User: The target is a Chloroflexota nucleoside 2-deoxyribosyltransferase: MSKIIKAREPFEEGFSVFLSGSVAGHDWRAGLVKRLKDRDIIFLDPRSDDYSSLKMTADDPTFREQVEWEGNGLEQASLIAMYFNHDSAAPITLLEFGLFARSGRLIVRCPKEYKYKAHVDVLCSRFGIEQVGTLDELASSILTRYSKTGRK

The starting nanobody is: QVQLVESGGGLVQAGGSLRLSCAASGSIFSILYMGWYRQAPGKERELVAAILNNGSTNYADSVKGRFTISRDNAKNTVYLQMNSLKPEDTAVYYCNFDVLRPRGGLLKLDEYWGKGTPVTVSS

A model of the two together, with the target as the first chain:
């Protein structure tokens, strides 16, 4: 069975997927987890119930803990599922894309209507990053990689 | 489209060696996974050895120390060097690749299987 680790919760060992992307709109994260629920996959979900109440400054301890947790999760995750949405500029998602483009761990879903689709496409080609078109394809790609990482 | 072609199978006496090859042709950006599987009559297909694009390898316990997997990325080819062969190694051997392919300006991951190459180890 899959497990969800939320923002600022302790990390655990195992095959993990960091859920990077828009927090607005449809809950693509819940959809992805549901598709993969019968696998021993750890989902790292940067959302938190109190996110809208965080004081977004570098000297606020809770905000700093949030950003550090996100960074640590991206560094240690087995895969990074990166989900762009057409109605969001997603500047933090783009920042994470740039920081981890060379990691070999990104799978990107970027719809044709996304404002910066062309930049994402060119850089995905440059860095050998798989792109998928749907949540089903994202789940299928994650499953393929999960099954092939020595876990059988 | 991508096509996989195995070669190198055949009949060999116990204690002997064979080298299997599997080459991919077609529209290929890179290959993330190259694996060898085998299926003996009446048995389920099992993993023999695999190699990832980062060089990590995985071997079935029954072949560790006897079989060596390697890859040549310039030729899109995987090899399986099989030494100290035993009658229980008799099976049809299949290659399996996960391939990143250019498609519509994007890279898509697809899985491909070879048709199989039989290996018979006589006692």
């Amino acid at each position: 069975m899959s497990k969800i680790i939320k923002a600022r919760e302790p990390f655990e060992e195992g095959f993990s997927v960091f859920l990077s992307g828009s927090v607005a709109g449809h809950d693509w994260r819940a959809g992805l987890v549901k598709r993969l629920k019968d696998r021993d996959i750890i989902f790292l979900d940067p959302r938190s119930d109190d996110y809208s109440s965080l004081k977004m400054t570098a000297d606020d301890p809770t905000f700093r803990e949030q950003v550090e947790w996100e960074g640590n999760g991206l560094e240690q995750a087995s895969l990074i599922a990166m989900y762009f949405n057409h109605d969001s500029a997603a500047p933090i998602t783009l920042l994470e894309f740039g920081l981890f483009a060379r990691s070999g761990r990104l799978i990107v879903r970027c719809p044709k209507e996304y404002k910066y689709k062309a930049h994402v496409d060119v850089l995905c080609s440059r860095f050998g990053i798989e792109q998928v078109g749907t949540l089903d394809e994202l789940a299928s790609s994650i499953l393929t990689r999960y099954s092939k990482t020595g876990r059988k | 489209q991508v096509q996989l072609v195995e070669s190198g199978g055949g009949l060999v006496q116990a204690g002997g060696s064979l080298r299997l090859s599997c080459a991919a042709s077609g529209s290929i950006f890179s290959i993330l996974y190259m694996g060898w599987y085998r299926q003996a009559p009446g048995k389920e297909r099992e993993l023999v050895a695999a190699i990832l694009n980062n060089g990590s390898t995985n071997y079935a316990d029954s072949v560790k120390g006897r079989f060596t997997i390697s890859r040549d990325n310039a030729k899109n080819t995987v090899y399986l060097q099989m030494n100290s062969l035993k009658p229980e190694d008799t099976a049809v051997y299949y290659c399996n690749f996960d391939v990143l392919r250019p498609r519509g300006g994007l890279l898509k991951l697809d899985e491909y299987w070879g048709k199989g190459t039989p290996v018979t180890v006589s006692s």

Where do they meet?

Reply: The site spans the target's G128–G133 loop and the helices on either side. Nanobody CDR3 lies along that loop, while nanobody Y33, N96, D98 and E111 gather around target K148. Numbering is sequential along each chain. All structures here, and all verdicts on binding, are computed rather than measured.

User: How does F29P change affinity?

Reply: It is predicted to lower it. F29, in CDR1, rests against target G128, and the mutant cannot be placed reliably. Proline removes the aromatic ring and constrains the backbone, and either could matter.

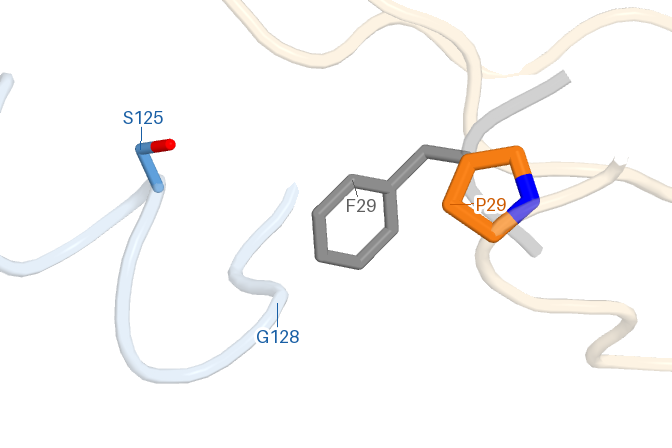
F29P near target S125 and G128, with the old side chain gray, the new orange and target residues blue. In every panel, a dashed line is a polar contact in that particular model; a bond that most other predictions lack is treated as absent in the text.

User: Does L106G/L107Y/E111Y improve on the running best?

Reply: No, predicted binding declines. In CDR3, L106 touches target D121, L107 meets G128 and forms a backbone hydrogen bond with Q131, and E111 makes a salt bridge with K148. The mutant's placement is uncertain, and no single edit can be blamed.

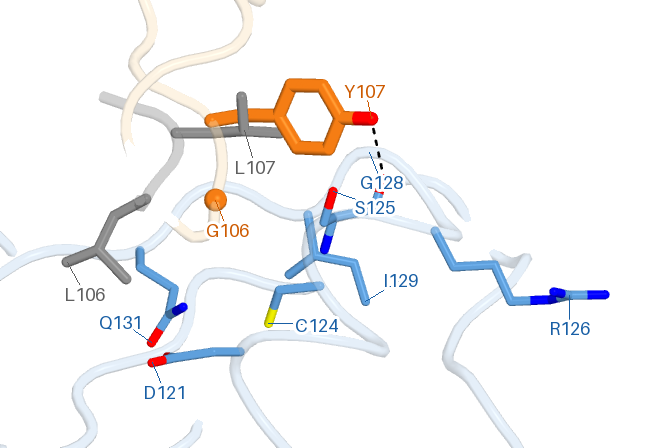
L107Y and L106G near target D121, G128 and Q131.

User: How does F29Q/Y33R/L100I look for binding?

Reply: Poor, by prediction. The original residues contact target G128, K148 and E130 respectively, and no dependable arrangement emerges for the mutant. Arginine near K148 might be repelled, but that edit isn't isolated.

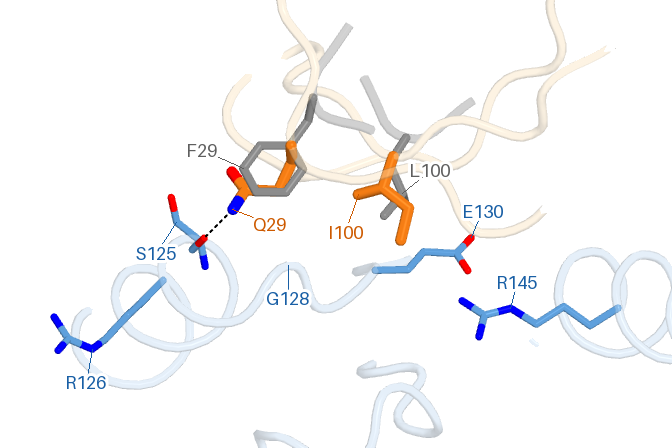
L100I and F29Q near target G128 and E130.

User: Is Y33I a worse binder than the running best?

Reply: No, it is predicted to bind far better and becomes the running best. Tyrosine at this CDR1 position touches target K148, while isoleucine reaches R145 too. Nanobody L52 and N58 gain contact with T149, though L106 leaves D121. The smaller side chain may let the nanobody settle closer to this helix.

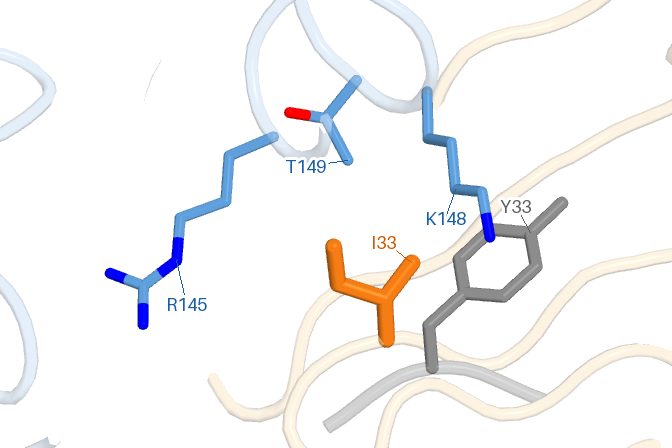
Y33I beside target R145, K148 and T149.

User: Is L107I predicted to bind less well than the running best?

Reply: Yes, weaker binding is predicted. Isoleucine keeps the backbone bond to target Q131 and the G128 contact, adding S125, I129 and E130. Those additions don't explain the decline, though branching next to the backbone may fit less comfortably.

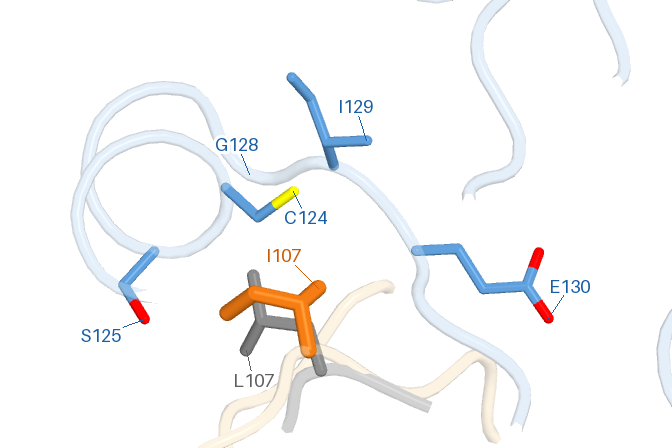
L107I beside target S125, G128, I129 and E130.

User: Hypothetically, would K108R make binding worse or better?

Reply: Neither, by prediction, so lysine stays. Both positive side chains form a salt bridge from CDR3 to target E137.

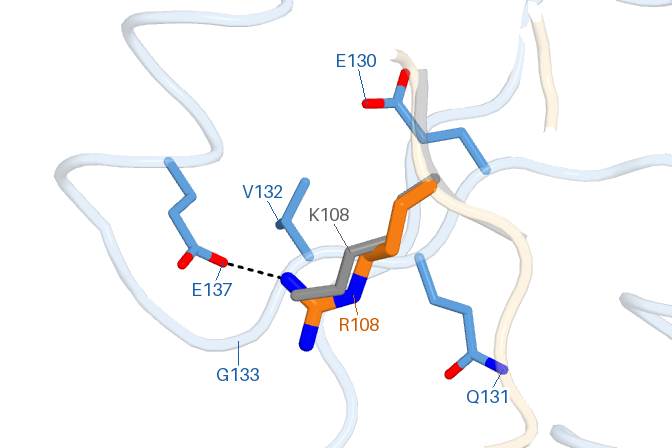
K108R near target Q131 and E137.

User: What does N58Y/L106M/D110Q do to affinity?

Reply: It is predicted to raise it, and this mutant becomes the running best. Y58 in CDR2 keeps asparagine's contact with target T149, M106 keeps the one leucine now makes with Q131, and neither residue at 110 engages the target consistently. Nanobody F29 and L52 lose their contacts with G128 and T149, so the contacts leave the gain unexplained.

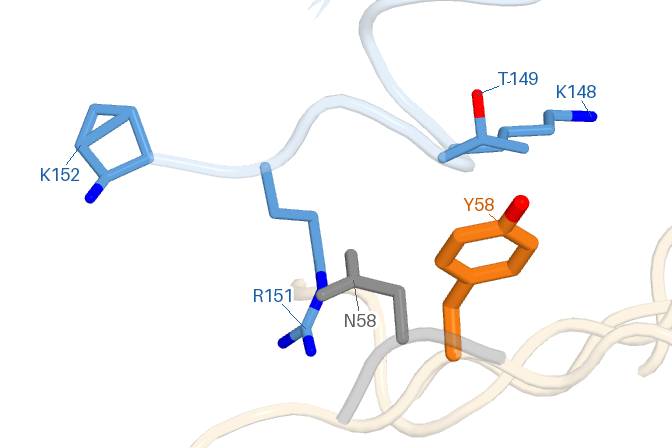
N58Y near target K148 and T149.

User: Compared with the running best, does F29G/L32D/L107M improve binding?

Reply: No, predicted binding declines sharply. Position 29 stays disengaged, and D32 in CDR1 turns a glancing contact with target R145 into a salt bridge. M107 retains its backbone bond to Q131 and adds another hydrogen bond there, but trades G128 and I129 for S125. The new polar contacts apparently cannot offset the other changes.

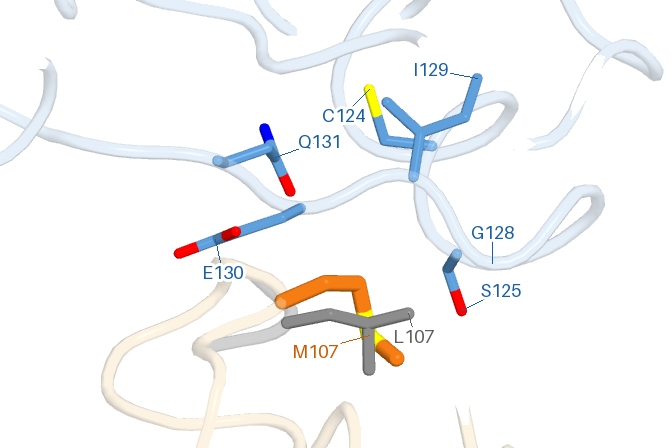
L107M near target S125, G128, I129 and Q131.

User: How does F29G look alone?

Reply: Poor; predicted binding deteriorates, though less than with all three edits. Neither residue holds a lasting target contact, and nanobody I33 gains one with R145. Phenylalanine may instead support the shape of CDR1.

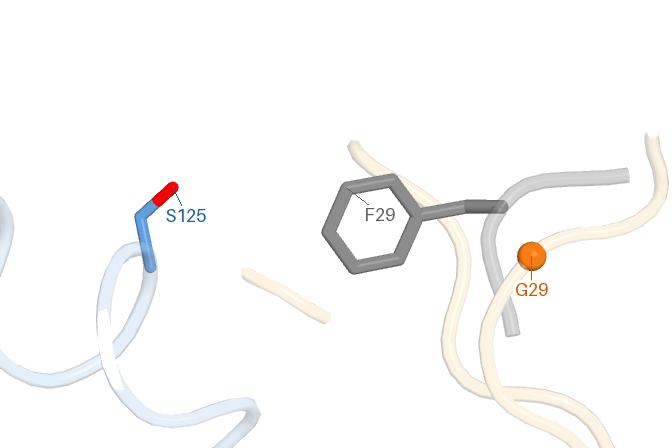
F29G near target S125.

User: Is the binder worse after reverting with Y58N?

Reply: No, it is predicted to bind about the same, and Y58 stays. Asparagine also touches target T149 and adds a hydrogen bond to the K148 backbone. This suggests the earlier gain owes more to L106M, D110Q or both.

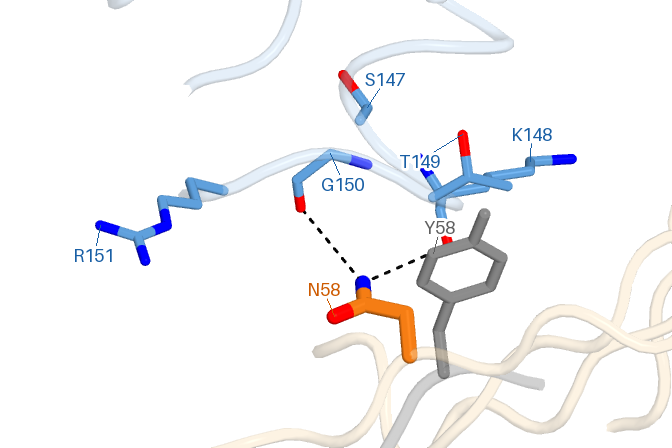
Y58N beside target K148 and T149.

User: Is K108D expected to bind less well?

Reply: Yes, much weaker binding is predicted, and the mutant has no trustworthy placement. Aspartate replaces the positive partner of target E137 with a negative charge, plausibly turning attraction into repulsion.

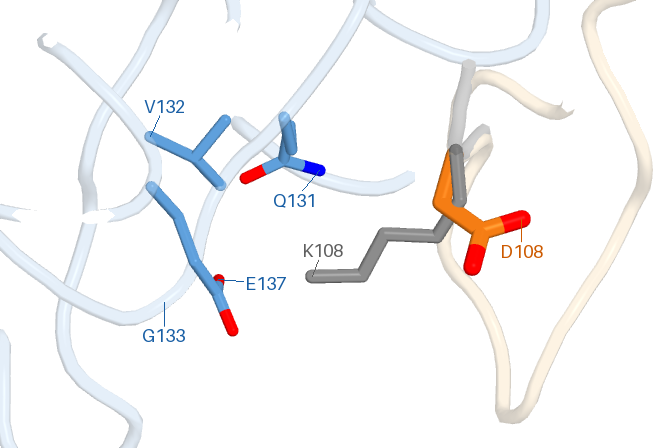
K108D near target Q131 and E137.

User: Would F29I make binding worse or better?

Reply: Worse, by prediction. Like phenylalanine, isoleucine stays off the target, and the contacts gained by nanobody I33 and L100 don't account for the decline. If F29 supports its loop, hydrophobicity alone seems insufficient.

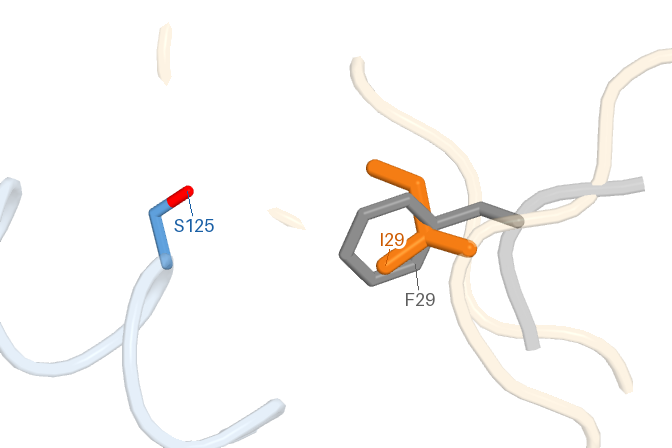
F29I near target S125.

User: How does L107H change affinity?

Reply: It is predicted to lower it greatly. Like methionine, histidine keeps the backbone bond and adds a hydrogen bond to target Q131, but exchanges G128 and I129 for S125. A polar ring seems a poor substitute for leucine against this loop.

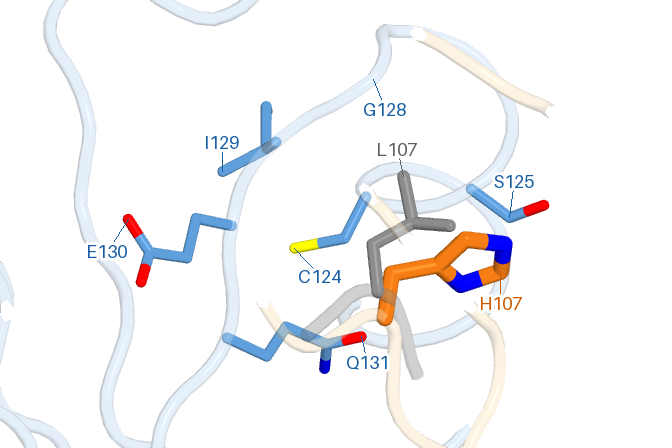
L107H near target S125, G128, I129 and Q131.

User: Does L100I/L107Y/L109W improve on the running best?

Reply: No, predicted binding declines steeply. L100 and L109 both lean on target E130, while L107 covers G128 and I129. The mutant's position is unresolved. Two large rings might crowd the loop, but the edits' effects can't be separated.

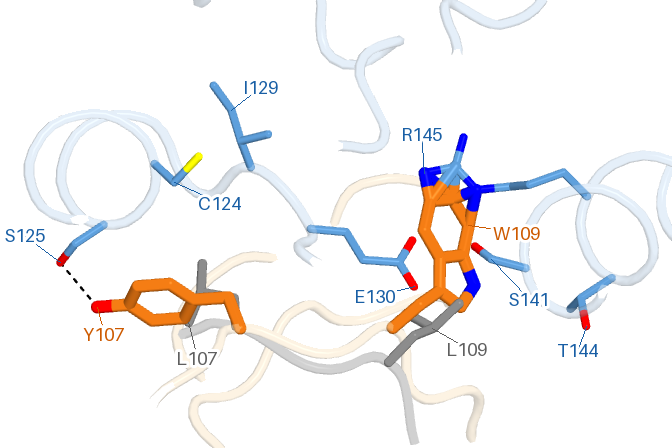
L107Y and L109W near target I129, E130 and T144.

User: How does K108T look?

Reply: Poor; modelled binding deteriorates. Threonine gives up the salt bridge to target E137 and only grazes E130 and Q131, while nanobody L107 loses I129. With arginine comparable to lysine and aspartate much worse, positive charge appears to matter here.

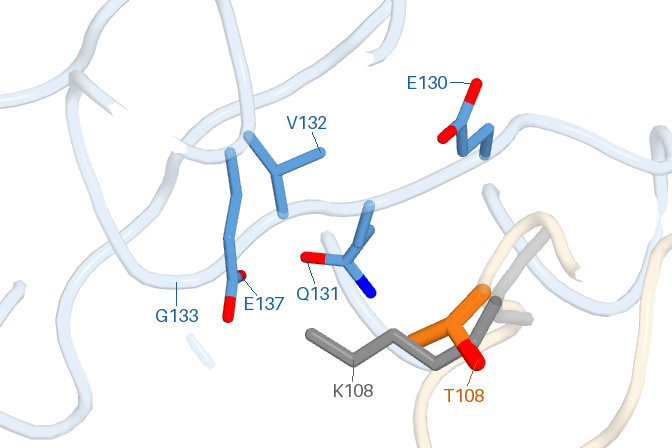
K108T near target E130, Q131 and E137.

User: Is L109Q a worse binder?

Reply: Yes, it is predicted to bind far worse. Leucine sits against target E130, whereas glutamine just brushes E130 and T144, and nanobody L107 again loses I129. Although glutamate is charged, its carbon stem may suit a nonpolar neighbor.

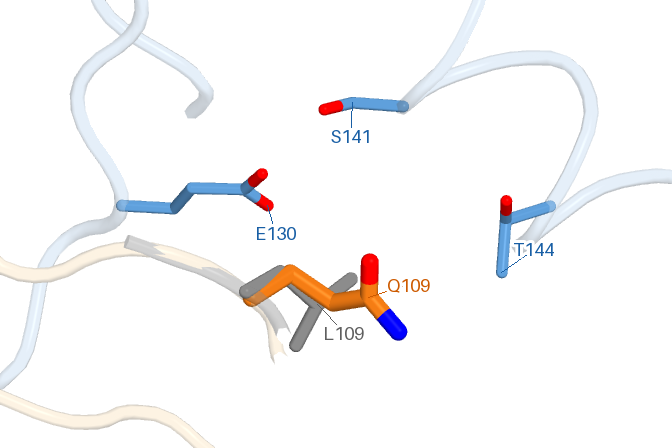
L109Q near target E130 and T144.

User: Is L52F expected to bind less well than the running best?

Reply: No, better binding is predicted, making this the running best. Leucine at this CDR2 position only skims target T149, while phenylalanine lies against both K148 and T149. Nanobody L32 and I33 gain contact with R145, and Y58 with G150. The larger ring probably fills space beside the helix.

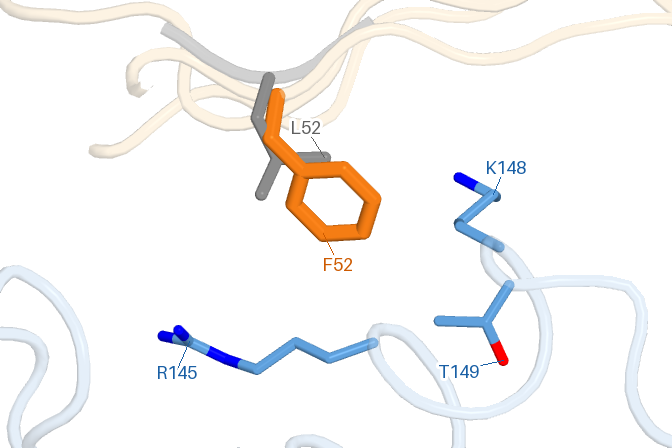
L52F beside target R145, K148 and T149.

User: Which design is best overall, and what does this target want?

Reply: The best carries Y33I/L52F/N58Y/L106M/D110Q and is predicted to bind far better than the start, with a confidently modelled interface: QVQLVESGGGLVQAGGSLRLSCAASGSIFSILIMGWYRQAPGKERELVAAIFNNGSTYYADSVKGRFTISRDNAKNTVYLQMNSLKPEDTAVYYCNFDVLRPRGGMLKLQEYWGKGTPVTVSS

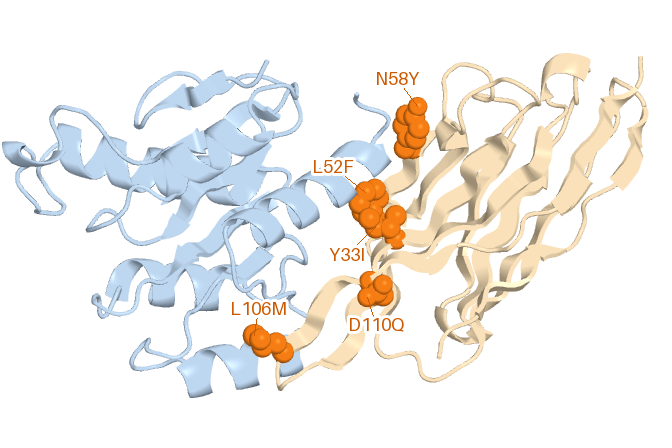
The final complex, target pale blue and nanobody pale orange, with side chains that differ from the start as orange spheres.

The predictions favor covering two patches. On the target's R145–T149 stretch, they prefer compact, nonpolar I33 and aromatic F52. These surround target K148 together with framework Y37 and L47, while N96 supplies a hydrogen bond and D98 a salt bridge. Position 58 accepts tyrosine or asparagine.

Along the target's G128–Q131 loop, they favor leucine at 107, with its backbone bond to Q131, and leucine at 109, which joins L100 against E130. Position 108 wants lysine or arginine for target E137. M106 and Q110 belong to the best design, but their separate contributions are unknown.

The predictions argue against removing the positive charge at 108, putting glutamine at 109, or replacing L107, even with its isomer. They also favor keeping F29, although it has no lasting target contact in the final design.